# A helical minibinder against a UPF0235 protein

How can a pair of helices cover a surface where charged side chains, exposed backbone and hydrophobic groups lie close together? Burying a hydrophobic group is usually favorable, but a polar group that gives up water needs a new partner. This is the problem posed by a site on UPF0235 protein I3V23_11410, from Rhodobacterales.

The target sequence is: MRKSLPDLSAYAQTGIRLNLRVTPKAAQNRIVVEEDLLRVYVTQAPDSGKANRAVLKLLAQAIGIAPSCLTLIRGETDRNKVVGVNMG

The 63-residue minibinder starts as: HMSKDEVYNIINRMQQRVVARLAREFKRSGEDDEASYRRFRRRMREKVRELNEKLRAILKLLQ

Predicted complex (target, then binder):
């Protein structure tokens, strides 16, 4: 059995920022760890913020934190995004 | 002068590179027992924390 998400629990720390490359309308939700970014695949279309919310939800699952701990710092409409972690 | 955004970019890239390297090393090791996995997770967390501490120190100097 294979995990669908990598273990990103190391990022469960306030002050962390993660570089993402997002692919919407993907066949399945997925995260791939690359050299210096995370590739995030979500099934949602790139409209009305739904894809962005799905990205944060999926990333939060991989980190093991609540989605409310994640904030989109940059890239609201750009596939290249920066997400901040704030554990409150 | 280096901006706060530039510091975040540098440290963030270093953190993601370290995580990727450690994950590759763990995968190549073939270890799959719980103790090995806990050591791997601890090592990753420690490395990311060390860089996060450096980030905070640098940002304090830029205020």
């Amino acid at each position: 059995m294979r995990k669908s998400l990598p273990d990103l629990s190391a990022y469960a720390q306030t002050g962390i920022r993660l570089n993402l490359r997002v692919t919407p309308k993907a066949a399945q939700n997925r995260i791939v760890v690359e050299e210096d970014l995370l590739r995030v695949y979500v099934t949602q279309a790139p409209d009305s913020g739904k894809a962005n919310r799905a990205v944060l939800k999926l990333l939060a699952q991989a980190i093991g934190i609540a989605p409310s701990c994640l904030t989109l710092i940059r890239g609201e409409t750009d596939r290249n995004k920066v997400v901040g972690v704030n554990m409150g | 002068h280096m901006s706060k955004d530039e510091v975040y970019n540098i440290i963030n890239r270093m953190q993601q590179r370290v995580v990727a390297r450690l994950a590759r090393e763990f995968k190549r090791s073939g270890e799959d027992d719980e103790a090995s996995y806990r050591r791997f997770r601890r090592r990753m967390r420690e490395k990311v924390r060390e860089l996060n501490e450096k980030l905070r120190a640098i940002l304090k100097l830029l205020q």

All structures and binding outcomes here are predicted by computation, and none is measured in a laboratory.

Every mutation is in the binder. Each mutant is compared with the parent sequence, meaning the best design so far, and its mutations are carried forward only if it improves on that parent.

## Along the two binder helices

What does p.Gln15Ala + p.Glu46Asp, with a mutation in each helix, do to the starting design?

It gives a predicted gain and becomes the parent sequence. In helix 1, Gln15 grazes target Tyr11 and Ile16, whereas Ala15 grazes only Tyr11. Binder Gln16 now packs against that tyrosine, perhaps because its smaller neighbor leaves room. Neither acid at position 46 has a lasting target contact, though a contribution from that mutation cannot be excluded.

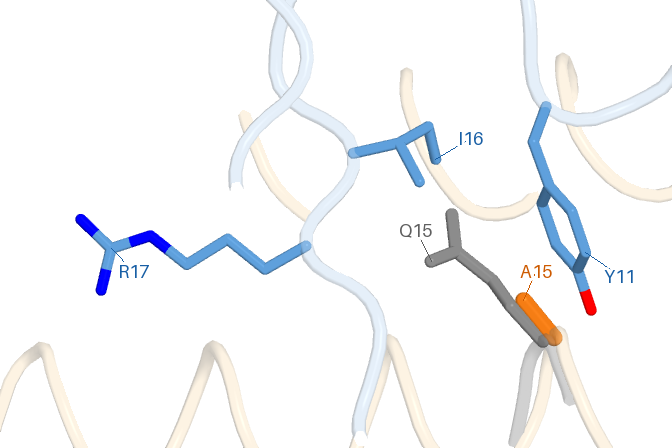
The p.Gln15Ala site with target Tyr11, Ile16 and Arg17, showing the old side chain in gray, the new in orange and target residues in blue. Throughout, dashed lines are the polar contacts of just the one model drawn; the discussion ignores those that don't recur across predictions.

How does p.Arg13Val + p.Arg45Met, replacing an arginine in each helix, fare?

The predicted loss is large. In the parent, Arg13 in helix 1 packs against target Asp36, forms a salt bridge with it and hydrogen-bonds to its backbone, while Arg45 bonds to the backbone of target Gln13. The mutant cannot be placed reliably on the target, plausibly because hydrophobic side chains supply neither positive charge nor hydrogen-bond donors.

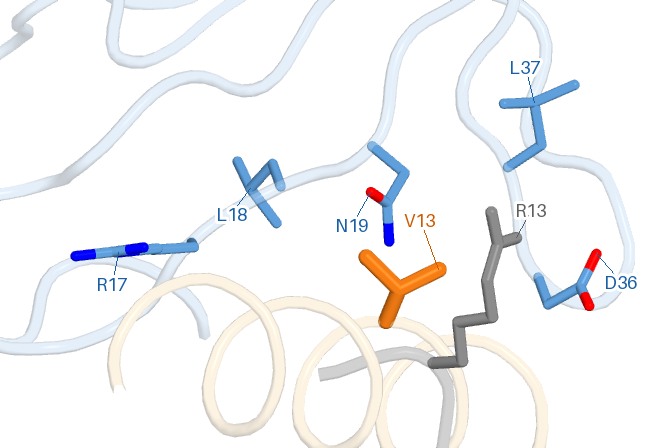
The p.Arg13Val mutation laid onto the parent's pose, with target Asn19, Asp36 and Leu37.

What follows from p.Arg13Asn + p.Gln16Ser, both in helix 1?

This mutant is predicted to bind far more weakly, and its bound position is uncertain. The parent's Gln16 lies against target Tyr11, Leu18 and Asp36 and hydrogen-bonds to both backbone and side chain of target Asn19. Serine is probably too short to span these partners, and asparagine lacks the charge that pairs binder Arg13 with target Asp36.

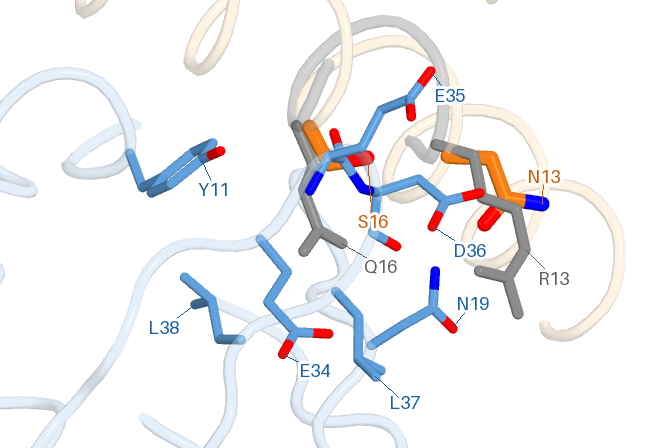
The p.Arg13Asn + p.Gln16Ser mutant on the parent's pose, with target Tyr11, Asn19 and Asp36.

How do aromatic rings in helix 1 perform in p.Gln16Trp + p.Ala20Tyr?

The mutant is far inferior by the score, with no dependable binding geometry. Tryptophan is unlikely to reproduce the hydrogen bonds from Gln16 to target Asn19, and tyrosine adds bulk where Ala20 rests against target Glu35. Crowding at either position is a possible cause.

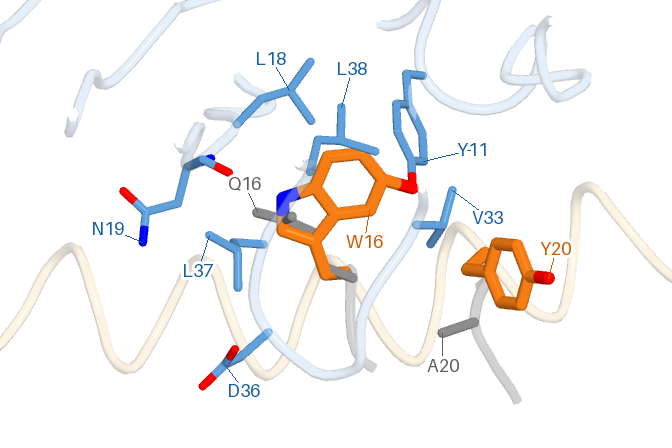
The p.Gln16Trp + p.Ala20Tyr sites with target Tyr11, Leu18, Asn19, Val33 and Asp36.

What is the effect of p.Arg13Met + p.Arg49Asn?

It is predicted to diminish binding sharply, and no trustworthy complex emerges. Arg49 in helix 2 only brushes target Gln13, so position 13 is the likelier cause. Methionine offers much of arginine's length and flexibility but cannot form its salt bridge with target Asp36.

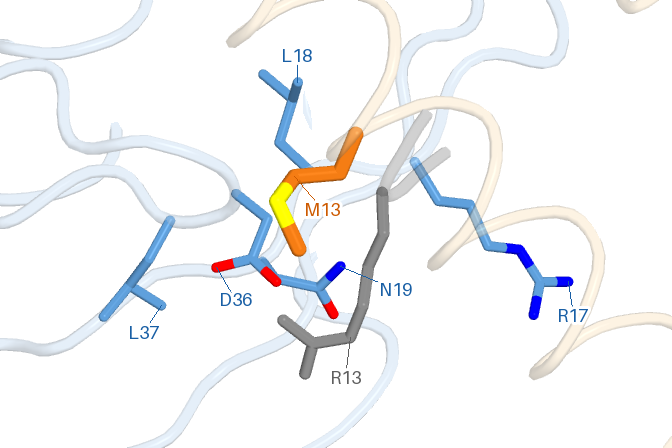
The p.Arg13Met mutation superimposed on the parent's pose, with target Asn19, Asp36 and Leu37.

## Helix 2 and the target's N-terminal stretch

Where does p.Asn52Lys + p.Leu61Ala, both in helix 2, stand against the parent sequence?

It is far inferior by the score. Like Asn52, Lys52 bonds to the backbone of target Thr14 and packs against target Ile16, although binder Arg56 loses its own bond to that backbone. Position 61 has no stable target contact before or after. The contacts do not readily explain so large a loss; shortening Leu61 might affect the binder's own packing.

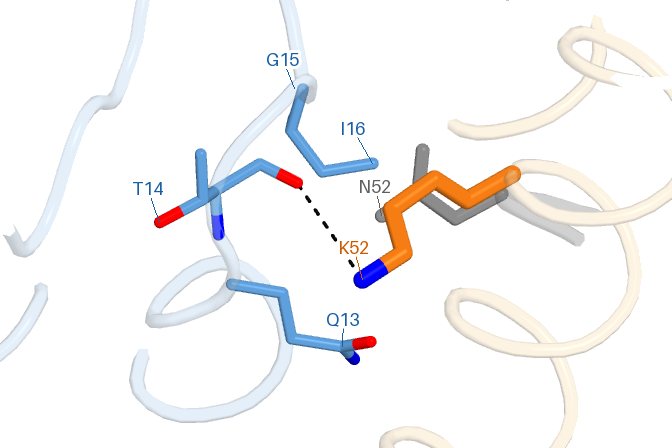
The p.Asn52Lys site with target Gln13, Thr14, Gly15 and Ile16.

What happens when helix 2 carries p.Arg41Leu + p.Leu55Phe?

A large predicted loss follows, and the mutant's placement is unresolved. The parent's Arg41 packs and pairs with target Asp7 and hydrogen-bonds to target Ser9, polar partners that leucine cannot satisfy. Leu55 only skims target Gly15, so losing the arginine seems the likelier problem, although phenylalanine's bulk may add to it.

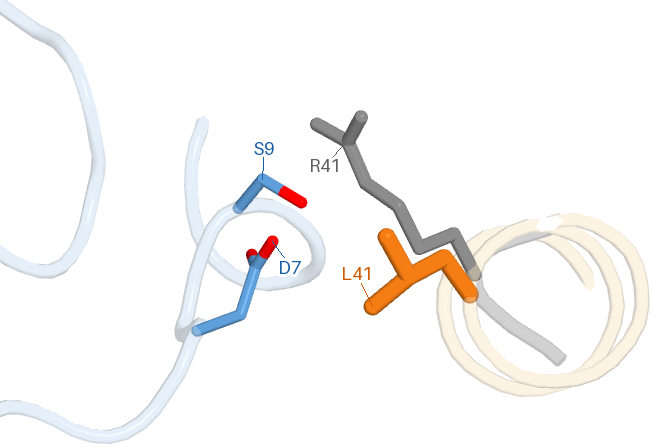
The p.Arg41Leu site with target Asp7 and Ser9.

How does p.Asp5Gln + p.Met44Trp compare?

Binding is predicted to be much weaker, with no reliable arrangement of the two chains. Glutamine removes the charge that lets Asp5, early in helix 1, pair with target Arg17. In helix 2, Met44 lightly touches target Asp7 and Ala10, and a rigid indole may not fit there. Either mutation could be responsible.

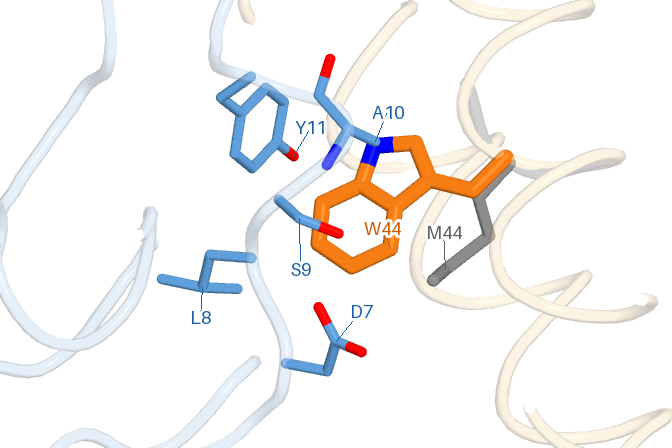
The p.Met44Trp mutation laid onto the parent's pose, with target Asp7, Ala10 and Tyr11.

## Helix 1, the acidic loop and its neighbors

What does p.Ala20Tyr + p.Arg41Lys do?

It is predicted to diminish binding greatly. Tyr20 extends alanine's contact with target Glu35 to target Val33 and Glu34, and binder Met44 gains packing against target Ala10. Lys41 keeps the salt bridge to target Asp7 but loses arginine's packing there and its bond to target Ser9. Arginine's broad guanidinium group may matter beyond its charge, or tyrosine may fit poorly despite touching more.

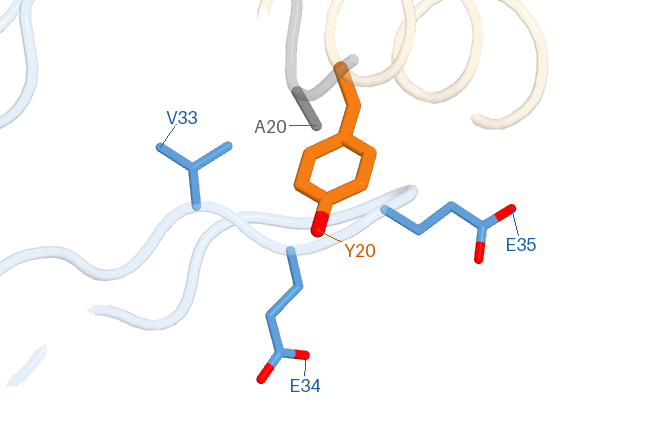
The p.Ala20Tyr site with target Val33, Glu34 and Glu35.

Within helix 1, what comes of p.Arg13His + p.Arg17Lys?

The result is a predicted loss. His13 still packs against target Asp36 and gains a hydrogen bond to target Asn19, but gives up arginine's salt bridge and backbone bond. Binder Lys17 retains packing against target Glu35 and Asp36 and the backbone-to-backbone bond with Glu35, yet also loses its salt bridge. Poorer charge pairing with target Asp36 is the likely cost.

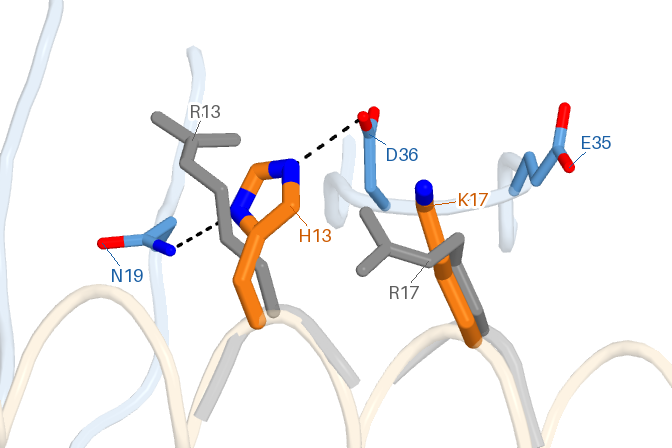
The p.Arg13His + p.Arg17Lys sites with target Asn19, Glu35 and Asp36.

How does the design respond to p.Ser3Thr + p.Tyr8Arg?

Predicted binding is essentially unchanged, so the parent sequence stays. Position 3 lies in a loop and has no lasting target contact with either residue. In helix 1, Arg8 packs against target Arg17 as Tyr8 does, despite bringing like charges together. The retained packing may offset any repulsion.

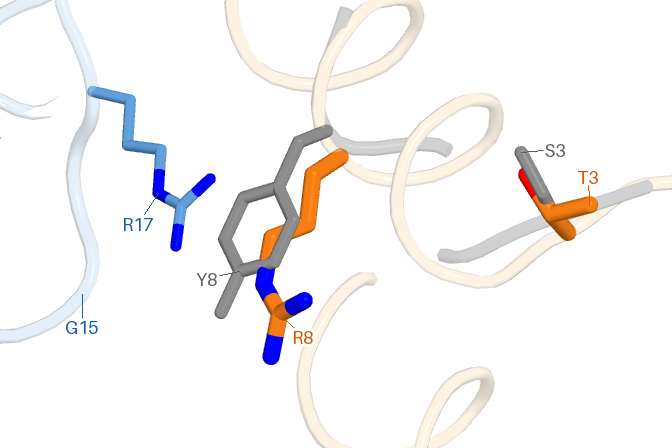
The p.Ser3Thr + p.Tyr8Arg sites with target Gly15 and Arg17.

What is the outcome of p.Asn9Asp + p.Ala23Met, both in helix 1?

The pair is predicted to boost binding greatly, and this mutant becomes the parent sequence. Ala23 has no stable target contact, whereas Met23 reaches target Pro6, Asp7 and Val33. Position 9 only grazes target Asn19 before and after. A flexible hydrophobic chain covering proline and valine is the most evident explanation, though the two mutations are not tested separately.

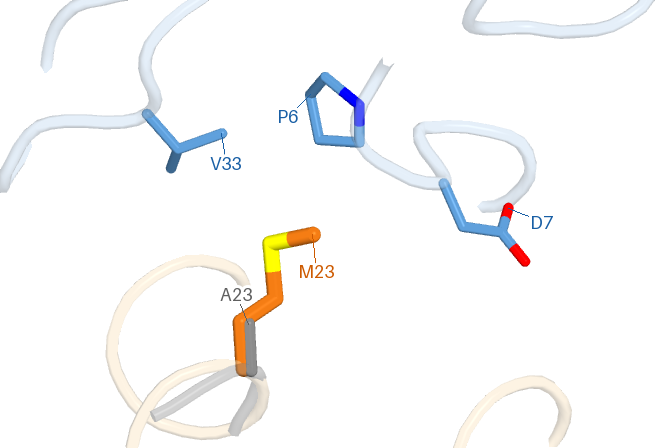
The p.Ala23Met site with target Pro6, Asp7 and Val33.

## The target's strands and flanking loops

What happens when p.Asp5Asn + p.Asn12Asp moves a negative charge along helix 1?

The mutant is far inferior by the score. Asn5 loses the salt bridge to target Arg17 and merely brushes it and target Arg74. Asp12 still packs against target Arg17 but loses asparagine's bond to its backbone. Binder Asp9 gains a salt bridge with target Arg74, which apparently does not compensate, suggesting that the placement of charge matters.

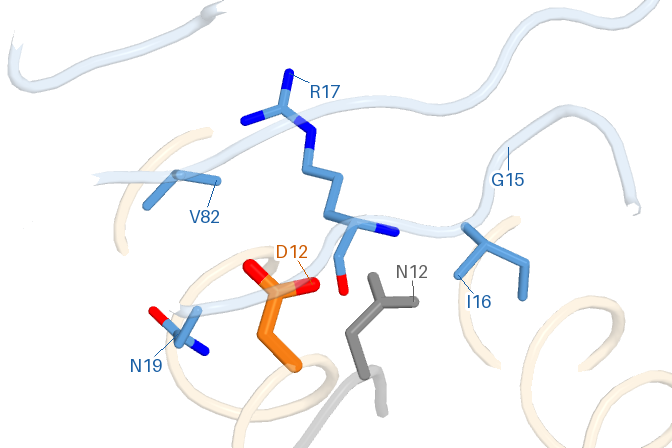
The p.Asn12Asp site with target Ile16, Arg17 and Asn19.

How does p.Arg17Val + p.Met23Ala, also in helix 1, turn out?

It brings a large predicted loss. Binder Val17 keeps the backbone bond to target Glu35 and the packing against target Glu35 and Asp36, but cannot form the salt bridge. Ala23 gives up methionine's contacts with target Pro6, Asp7 and Val33. Both changes plausibly contribute.

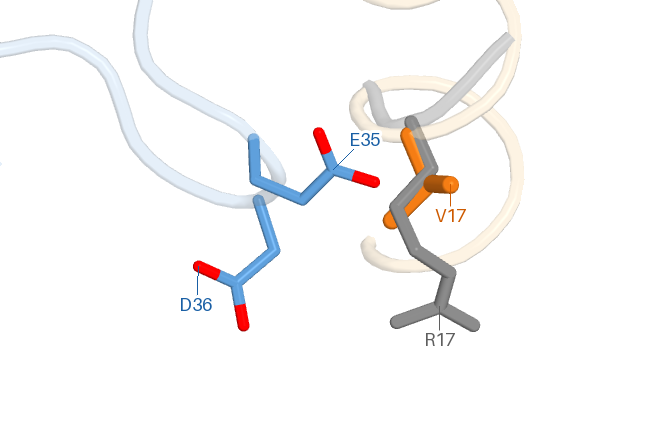
The binder's p.Arg17Val site with target Glu35 and Asp36.

What should be expected of p.Asn12Trp + p.Arg45Glu?

This mutant is predicted to bind much more weakly, and its docking is uncertain. The parent's Asn12 sits close enough to target Arg17 to bond to its backbone, probably leaving little room for tryptophan. In helix 2, glutamate reverses the charge where Arg45 bonds to target Gln13, which may also be unfavorable.

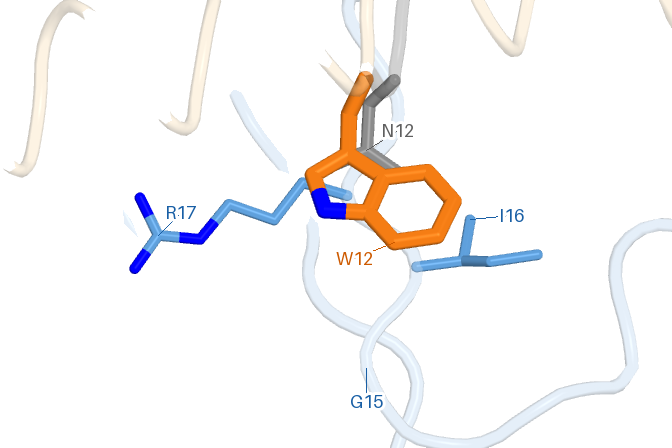
The p.Asn12Trp site with target Gly15, Ile16 and Arg17.

What does p.Tyr8His + p.Asn12Ser do on adjacent turns of helix 1?

It is superior by the score and becomes the parent sequence. His8 keeps tyrosine's packing against target Arg17 and adds a hydrogen bond to it, while Ser12 preserves asparagine's packing and backbone bond there. Packing against target Asn19 passes from binder Arg13 to binder Gln16. The added bond and a closer fit may both help.

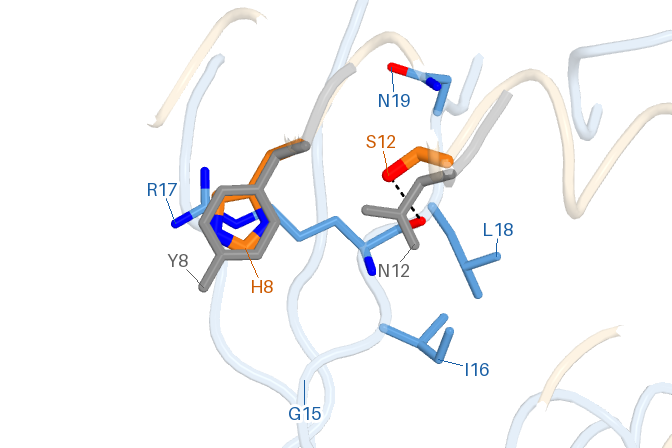
The p.Tyr8His + p.Asn12Ser sites with target Ile16, Arg17, Leu18 and Asn19.

How does p.Met23Glu + p.Arg56Leu affect the design?

Predicted binding falls steeply. In this parent, Met23 packs against target Val33, whereas Glu23 only grazes it and target Pro6, and a carboxylate probably suits that hydrophobic spot poorly. In helix 2, Leu56 loses arginine's bond to the backbone of target Thr14 and finds no lasting replacement.

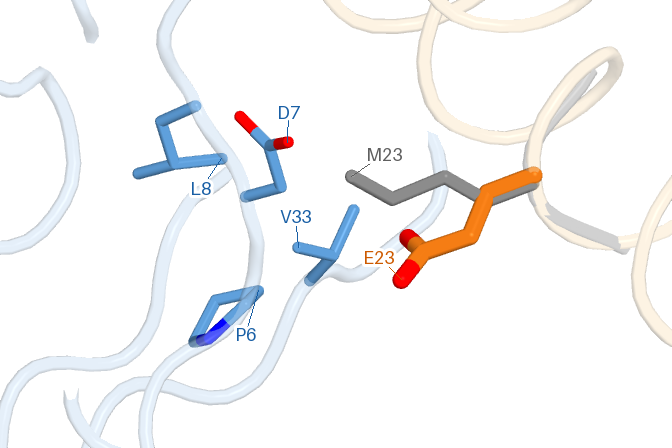
The p.Met23Glu site with target Pro6, Asp7, Leu8 and Val33.

Where does p.Ser12Ala + p.Asn52Arg stand?

It is about level by the score and is not carried forward. Ala12 packs against target Arg17 without serine's backbone bond. Arg52 keeps the bond to target Thr14 but packs against target Gln13 and Thr14 instead of Ile16. Binder Arg13 loses its packing against target Asp36, and binder Arg56 its bond to target Thr14. These contacts appear either dispensable or offset by the new packing.

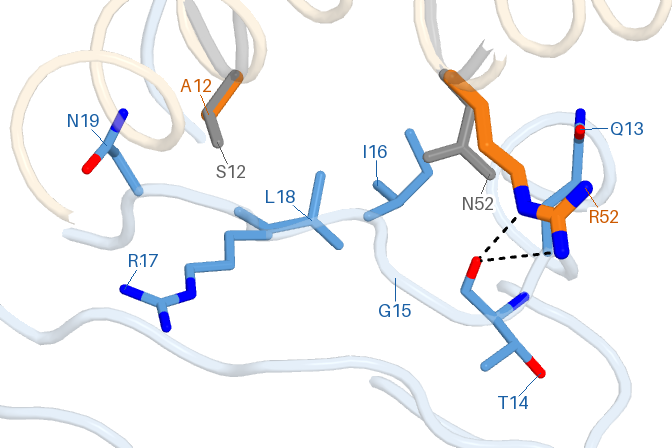
The p.Ser12Ala + p.Asn52Arg sites with target Gln13, Thr14, Ile16 and Arg17.

## The whole interface

The best design overall is: HMSKDEVHDIISRMAQRVVARLMREFKRSGEDDEASYRRFRRRMRDKVRELNEKLRAILKLLQ

It carries p.Tyr8His + p.Asn9Asp + p.Asn12Ser + p.Gln15Ala + p.Ala23Met + p.Glu46Asp. It is far superior to the start by the score, and its interface is predicted with confidence.

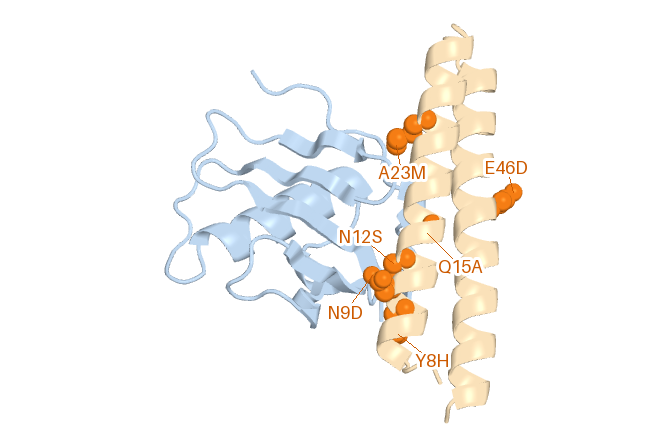
The final complex, with the target in pale blue, the binder in pale orange and side chains that differ from the start as orange spheres.

What does this target want from a binder? Because the mutations come in pairs, preferences at single positions are inferences. On helix 1, the predictions favor arginines at 13 and 17 to pair with target Asp36, and glutamine at 16 to bond with target Asn19. Around target Arg17, they favor an acid at binder position 5, a side chain that packs and hydrogen-bonds at 8, and a small residue at 12. A flexible hydrophobic residue at binder position 23 suits target Val33.

On helix 2, the predictions favor Arg41 facing target Asp7 and Ser9. The best design also keeps binder Arg45, Asn52 and Arg56 along the backbone of target Gln13 and Thr14, with some latitude at 52. Binder Val19 and Val48 cover target Tyr11, although no mutant tests them.

The predictions disfavor mutants that remove the salt bridges at binder positions 5, 13, 17 or 41, put bulky rings at 12, 16 or 20, or place an acid at 23. Even lysine is a doubtful substitute for arginine at 17 or 41, where shape and reach appear to matter along with charge.